Client: A tryptophan in a loop stands out at the site this antibody Fv covers on a DUF1871 domain-containing protein from Bacillales.

The target is: MDTIEINHFAADLLERWDPFDQGPGAYETEIADVIAALHEAAHPSELAERIRLIYEHSYEFWIPHEVCMDISYKLIALKYGAGSPL

The starting Fv is: VH: EVQLVQSGAEVKKPGASVKVSCKASGYTSPLSSIHWVRQAPGQGLEWIGGIFTRYGIAFYRRKFQGRVTMTADTSTSTVYMELSSLRSEDTAVYYCARAFSLIFEFDYWGQGTLVTVSS VL: DVQVTQSPSSLSASVGDRVTITCRSSESLANRSGVSHFSWYLHKPGKAPQLLIYEVSNRASGVPDRFSGSGSGTDFTLTISSLQPEDFATYYCQQARGSSVTFGQGTKVEIK

Structure prediction before any mutation:
């Protein structure tokens, strides 16, 4: 999968992830930052920590690392060719 | 729809422990958590802590740290709160409540469990 | 922990009255996204608490439109525009900033 395809599927996945029940479109800045972090991360645990910091910065609310691990596995799978959830 | 059903009333002596259960039925999100809130006679609501049930990750108000343990059994959709070293001031109605996201605002509550600590 | 102080502690009112309850937090509850995680509950003796208002101003499912919430920063208000017989209860505000839950001490609304 090329970078454009990865970013497209990652954005779609992250739009459905609404940890603070804020509704559609609430996380545009956070999603952009997570996608940038996805391209730098090699492992789900690295990405999970970045996701936690990105969302905690915006919302100032603790998120357990394990909660972020679930979304991180899905995102890393896109990067290494595990396929679209579609 | 979500329902929270708690175990029945308990009478305990000082120094004992109590374990209260909260069975959740209906849809729950992987991001939701179950919290415990108590009300002593003539007092307001006091948050004790909560647990992310999918992950078994508990967190407690500092006042209760060391005396409370929360656990989850995902196979039965049941959360437990155990409070040890009971004192008379622990006499209260204990409620479980669901937070519907990572924001701790509680949309569904259990019916309450009266715990009486008396000598 | 962020503290929240309700006022008044109690009030007497008649059916049809407009009732206002306020809460003040010890620090601003607005996060970097401008969102405040602040809610209001109704509690009657022998019953479980009931969520009335979440995220400052959103009515929970099934809550009548006579209940409204407002506020920002450190100051928050619950308003009941026309008090009904079923509204005599104790009301609690709640904050959740920093993953720490604090309730106000409660406001008992009694029939006059």
């Amino acid at each position: 999968m090329d970078t454009i395809e990865i970013n497209h599927f990652a954005a779609d996945l992250l739009e459905r992830w609404d940890p603070f029940d804020q509704g559609p479109g609430a996380y545009e800045t956070e999603i952009a930052d997570v996608i940038a972090a996805l391209h730098e991360a090699a492992h789900p645990s690295e990405l999970a920590e970045r996701i936690r910091l990105i969302y905690e910065h915006s919302y100032e609310f603790w998120i357990p690392h394990e909660v972020c691990m679930d979304i991180s596995y899905k995102l890393i799978a896109l990067k290494y060719g595990a396929g679209s959830p579609l | 729809e979500v329902q929270l059903v708690q175990s029945g009333a308990e009478v305990k002596k000082p120094g004992a422990s109590v374990k209260v259960s909260c069975k959740a039925s209906g849809y729950t999100s992987p991001l939701s958590s179950i919290h415990w809130v108590r009300q002593a006679p003539g007092q307001g609501l006091e948050w004790i802590g909560g647990i992310f049930t999918r992950y078994g990750i508990a967190f407690y108000r500092r006042k209760f740290q060391g005396r409370v343990t929360m656990t989850a059994d995902t196979s039965t959709s049941t959360v437990y709160m155990e409070l040890s070293s009971l004192r008379s001031e622990d006499t209260a109605v204990y409620y479980c409540a669901r937070a519907f996201s990572l924001i701790f605002e509680f949309d569904y509550w259990g019916q309450g469990t009266l715990v009486t600590v008396s000598s | 922990d962020v503290q929240v102080t309700q006022s008044p502690s109690s009030l007497s009112a008649s059916v049809g009255d407009r009732v206002t309850i306020t809460c003040r937090s010890s620090e601003s509850l607005a996060n970097r996204s401008g969102v405040s995680h602040f809610s209001w509950y109704l509690h009657k003796p022998g019953k479980a608490p009931q969520l009335l208002i979440y995220e400052v101003s959103n009515r929970a499912s099934g809550v009548p439109d006579r209940f409204s919430g407002s506020g920002s920063g450190t100051d928050f208000t619950l308003t009941i525009s026309s008090l009904q017989p079923e509204d005599f209860a104790t009301y609690y505000c709640q904050q959740a900033r920093g993953s720490s839950v604090t309730f106000g001490q409660g406001t008992k609304v009694e029939i006059k």

How do they meet?

Consultant: All structures and outcomes here are computed predictions, untested by experiment. HC and LC mark the binder's heavy and light chains, each numbered sequentially. That tryptophan, target Trp62, lies against HC Phe52, Ile57 and Phe59. CDR-H3 covers target Pro19, Phe20 and Phe61, while CDR-L1 follows target His57 to Glu60. Acidic target residues border this hydrophobic patch.

Client: What does LC R32D do in CDR-L1?

Consultant: Predicted affinity is far lower. The arginine rests against target His57, Ser58 and Glu60 and hydrogen-bonds to the His57 backbone. With aspartate, the model cannot place the Fv reliably. Repulsion from target Glu60 is a plausible cause.

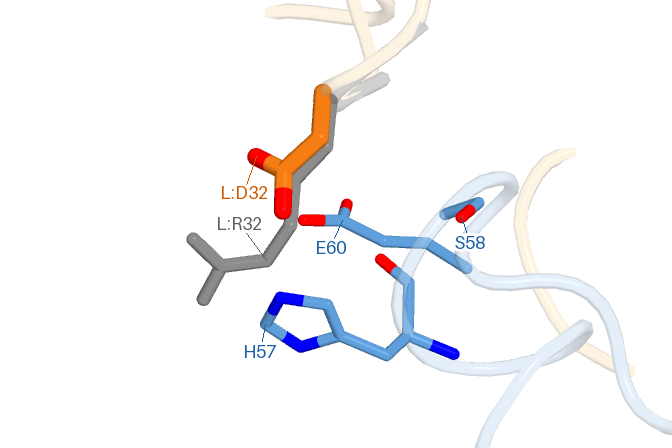
LC R32D, with the old side chain gray, the new one orange, and target His57, Ser58 and Glu60 blue. Here and below, any dashes link polar atoms that lie close in one sampled model; the discussion ignores those that don't recur across predictions.

Client: And HC I103P, in CDR-H3?

Consultant: This variant is much less likely to bind, by the model. Isoleucine touches target Phe20, whereas proline yields no dependable complex. Proline restricts the backbone and lacks an amide hydrogen, so it may distort the loop that carries neighboring HC Leu102 onto the target.

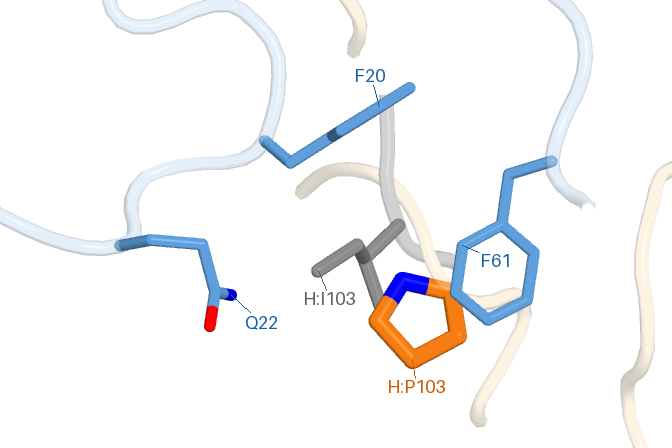
HC I103P beside target Phe20, Gln22 and Phe61.

Client: How does LC S33K fare in CDR-L1?

Consultant: It is predicted to improve binding and becomes the parent sequence. Serine's side chain hydrogen-bonds to the backbone of target Ser58. Lysine gives that up but stays against target Ser58 and Tyr59, adding a salt bridge to Glu30 and a hydrogen bond to the Ala26 backbone. Its reach and positive charge probably account for the gain.

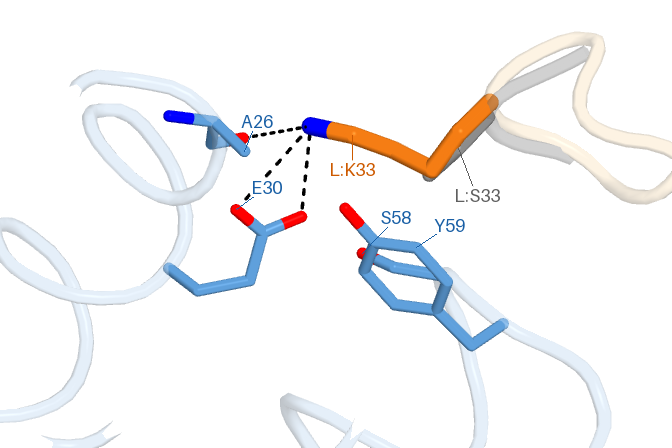
LC S33K with target Ala26, Glu30, Ser58 and Tyr59.

Client: What about LC R32G next door?

Consultant: The replacement is predicted to be deleterious. Glycine keeps the main-chain hydrogen bonds to target Ser58 and Glu60. It loses arginine's packing, the bond to target His57 and the Glu60 salt bridge seen in this parent sequence, and LC Asn31 also leaves target Glu60. The side chain therefore seems to contribute beyond what the backbone supplies.

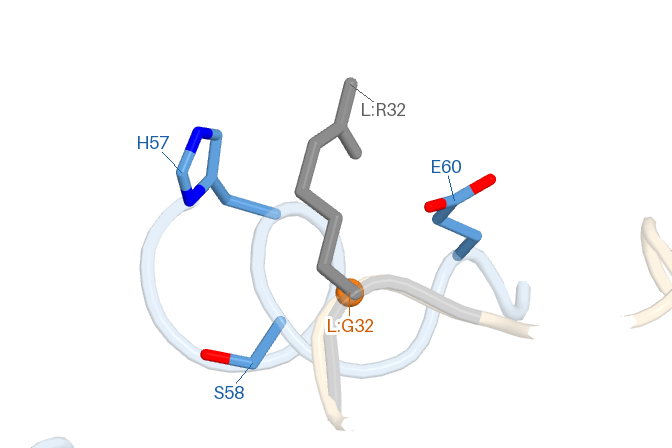
LC R32G near target His57, Ser58 and Glu60.

Client: What happens with HC I57E, in CDR-H2?

Consultant: Predicted affinity is lower. Isoleucine contacts both target Trp62 and Glu66, while glutamate retains only Trp62. A carboxylate is probably a poor substitute for a hydrocarbon between an aromatic ring and another acid.

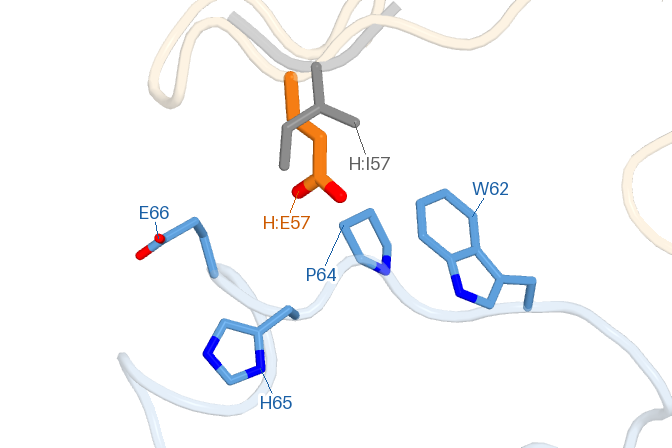
HC I57E with target Trp62, Pro64, His65 and Glu66.

Client: And HC E105R, in CDR-H3?

Consultant: This is predicted to be beneficial, and it joins LC S33K in the parent sequence. Glutamate has no stable contact with the target, but arginine forms a salt bridge with target Asp21. Reversing the charge likely turns an unfavorable neighbor into a partner, outweighing the packing that LC Arg32 loses against target Glu60.

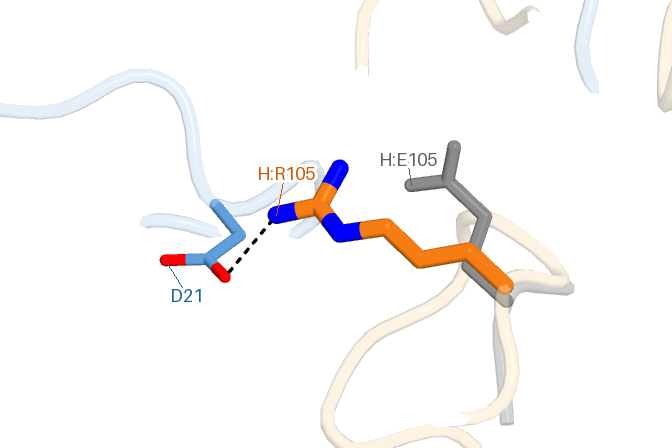
HC E105R and target Asp21.

Client: How does HC I57D compare with that parent sequence?

Consultant: It is predicted to impair binding. Isoleucine's contacts with target Trp62 and Glu66 disappear, leaving aspartate's negative charge close to Glu66. LC Arg32 regains its packing against target Glu60, apparently without compensating. Both acids tried here point to a preference for nonpolar contact over negative charge.

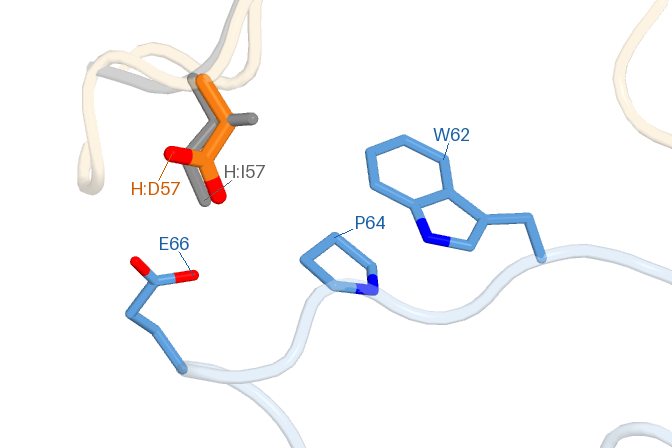
HC I57D beside target Trp62, Pro64 and Glu66.

Client: What does LC K33W do?

Consultant: By the model, the variant is far less likely to bind. Lysine pairs with target Glu30 and lies along Ser58 and Tyr59; with tryptophan, no trustworthy arrangement emerges. The indole cannot form that salt bridge. Since uncharged serine does allow a complex, rigid bulk is probably part of the problem too.

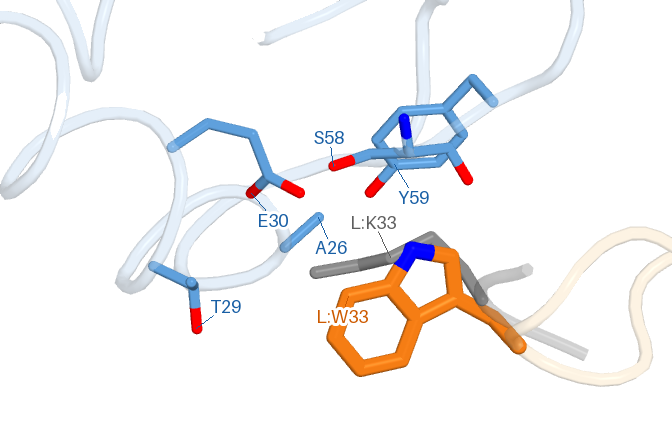
LC K33W among target Ala26, Thr29, Glu30, Ser58 and Tyr59.

Client: And LC H37F, further along CDR-L1?

Consultant: Predicted affinity is higher, so the parent sequence takes this replacement too. Histidine touches target Phe61, whereas phenylalanine spans both Tyr59 and Phe61. LC Lys33 also gains packing against target Glu30. A nonpolar ring seems to suit this aromatic surface better than the polar imidazole.

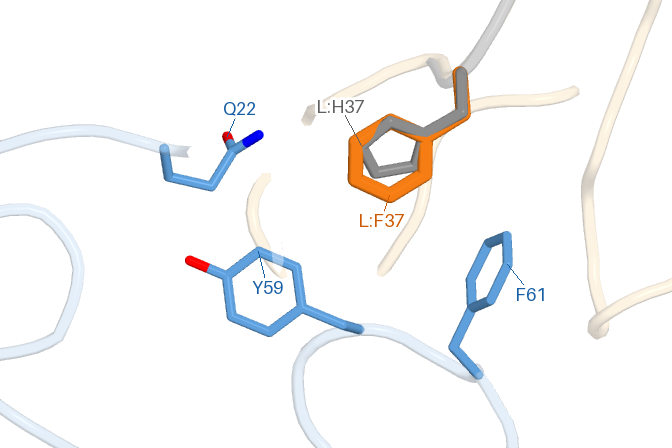
LC H37F with target Gln22, Tyr59 and Phe61.

Client: What comes of LC R32K?

Consultant: It is predicted to be neutral, and arginine stays. Lysine loses the hydrogen bond to target His57 but keeps the main-chain bonds and the packing against His57 and Ser58. At target Glu60, a salt bridge takes the place of packing. Taken with aspartate and glycine, this suggests the position favors a long, positive side chain.

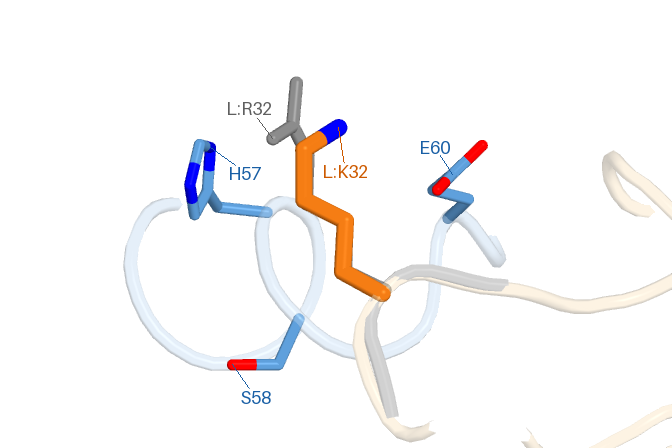
LC R32K alongside target His57, Ser58 and Glu60.

Client: How about LC A96W, in CDR-L3?

Consultant: The model predicts impaired binding. Alanine only grazes target Phe61, and tryptophan makes fuller contact with it. However, HC Ile57 loses target Trp62, HC Ser101 loses target Phe20, and LC Ser99 loses target Phe61. The large ring may gain its own contact by shifting the surrounding interface.

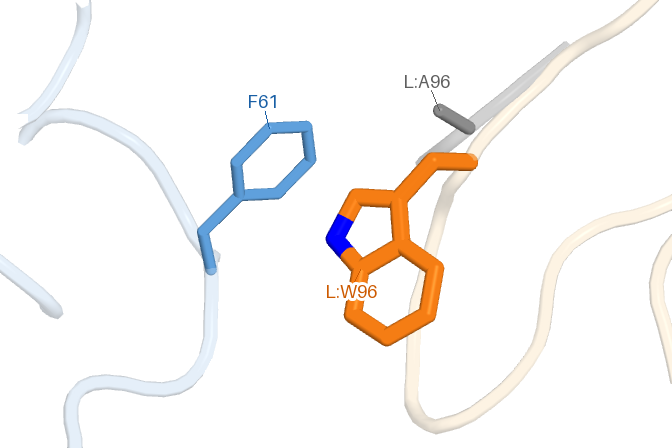
LC A96W and target Phe61.

Client: What is the effect of HC I103N?

Consultant: Predicted affinity is about the same, so isoleucine remains. It packs against target Phe20 and Phe61, while asparagine merely brushes those rings and Asp21. New contacts may compensate: HC Leu102 with target Phe61, LC Val35 with target Gln22, and LC Phe37 with target Phe20. This tolerance suggests that proline's penalty comes from backbone geometry more than from lost packing.

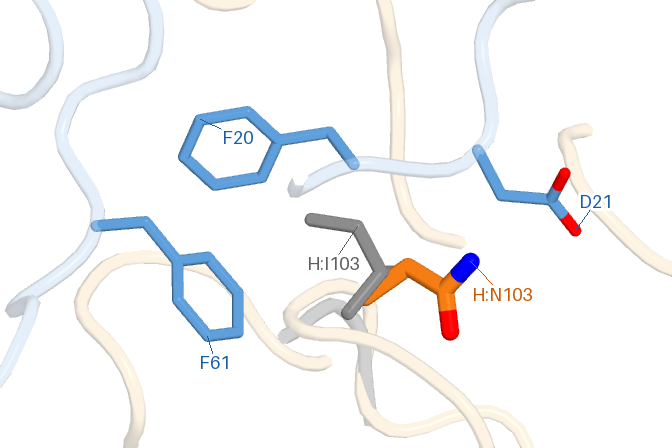
HC I103N near target Phe20, Asp21 and Phe61.

Client: And LC S99D, in CDR-L3?

Consultant: The prediction is neutral, leaving the parent sequence as it is. Serine touches target Phe61 and hydrogen-bonds to the Trp62 backbone; aspartate instead rests against Trp62. That target tryptophan gains a main-chain bond with LC Gly98 and contact with HC Phe104 but loses HC Ile57, and LC Phe37 leaves target Phe61. The exchanges appear to balance.

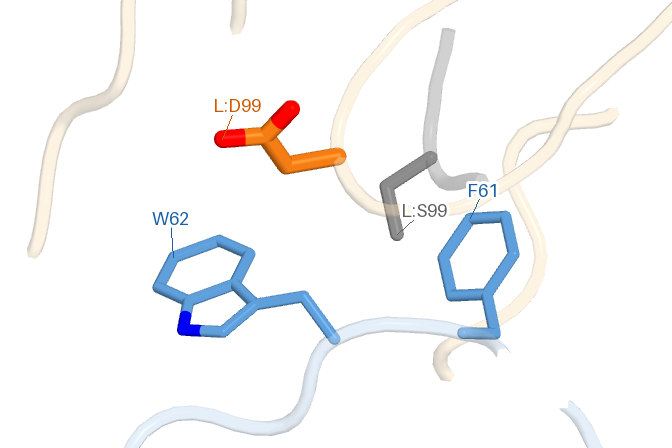
LC S99D beside target Phe61 and Trp62.

Client: What does HC S101Y do in CDR-H3?

Consultant: By the model, it is about as likely to bind, and it is not carried forward. Serine contacts target Phe20, whereas tyrosine lies against Pro19 and Asp21 and hydrogen-bonds to the latter. HC Arg105 and LC Val35 gain packing, but HC Leu31, HC Tyr55 and LC Ser99 each lose some, which may cancel the benefit.

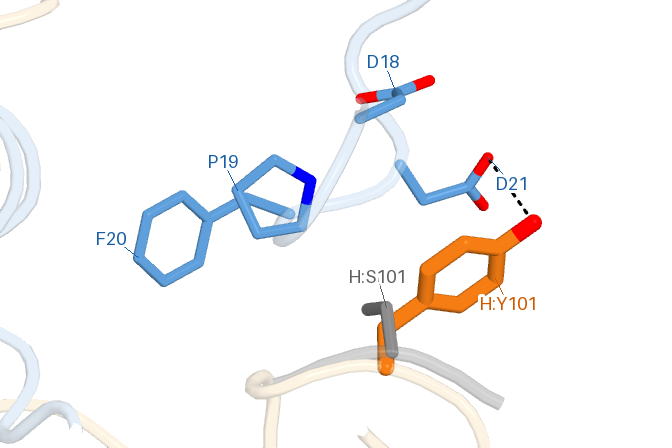
HC S101Y with target Asp18, Pro19, Phe20 and Asp21.

Client: How does HC Y55R fare in CDR-H2?

Consultant: It is predicted to be deleterious. Tyrosine lies across target Glu66, Val67 and Asp70 and hydrogen-bonds to Asp70. Arginine forms a salt bridge with that aspartate but packs only against Glu66. HC Arg54 already pairs with target Asp70 in the parent sequence, so another charge probably cannot repay the loss of the ring's broad contact with the helix.

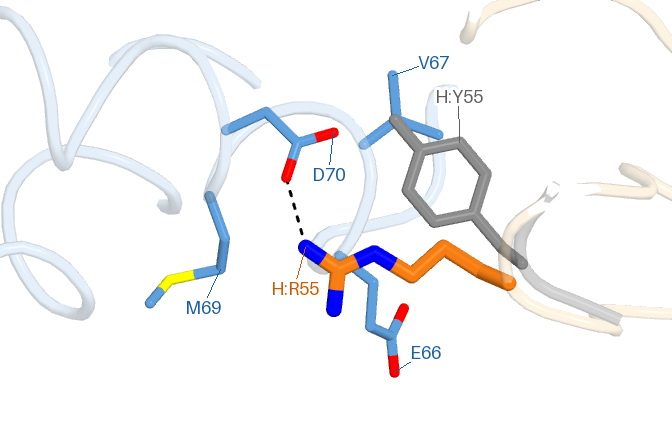
HC Y55R near target Glu66, Val67, Met69 and Asp70.

Client: Which sequence comes out best overall?

Consultant: The one carrying LC S33K, HC E105R and LC H37F, whose predicted affinity is far higher than the starting Fv's.

Its sequence is: VH: EVQLVQSGAEVKKPGASVKVSCKASGYTSPLSSIHWVRQAPGQGLEWIGGIFTRYGIAFYRRKFQGRVTMTADTSTSTVYMELSSLRSEDTAVYYCARAFSLIFRFDYWGQGTLVTVSS VL: DVQVTQSPSSLSASVGDRVTITCRSSESLANRKGVSFFSWYLHKPGKAPQLLIYEVSNRASGVPDRFSGSGSGTDFTLTISSLQPEDFATYYCQQARGSSVTFGQGTKVEIK

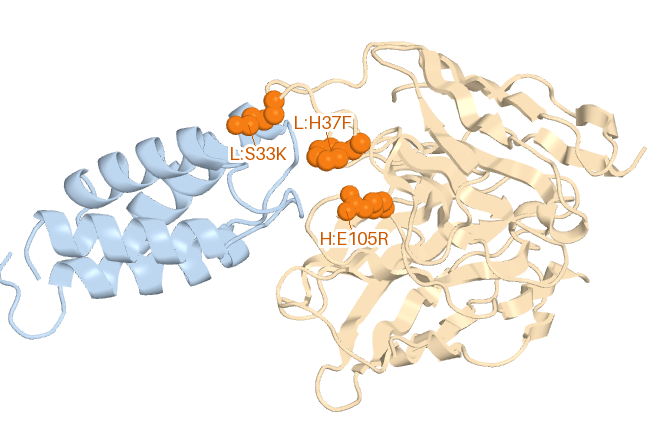
The whole final complex, with the target pale blue, the binder pale orange and side chains that differ from the start as orange spheres.

Client: So what does this target want from a binder?

Consultant: The predictions favor a hydrophobic center ringed by positive charges. HC Phe52, Ile57 and Phe59 surround target Trp62, while HC Leu102, HC Phe104 and LC Phe37 together cover target Pro19, Phe20, Tyr59 and Phe61. On the helix bearing target Val67, HC Tyr55 is preferred to arginine.

At the rim, they favor long, basic side chains within reach of an acid: LC Lys33 for target Glu30, HC Arg105 for target Asp21, and arginine or lysine at LC position 32 near target Glu60. HC Arg54 and LC Arg97 also form modeled salt bridges, though no variant tests them.

They disfavor acids at HC position 57, aspartate or glycine at LC position 32, proline at HC position 103, and tryptophan at LC positions 33 and 96. HC positions 101 and 103 and LC position 99 tolerate some change without predicted gain. A new contact seems most useful when it leaves the surrounding packing largely intact.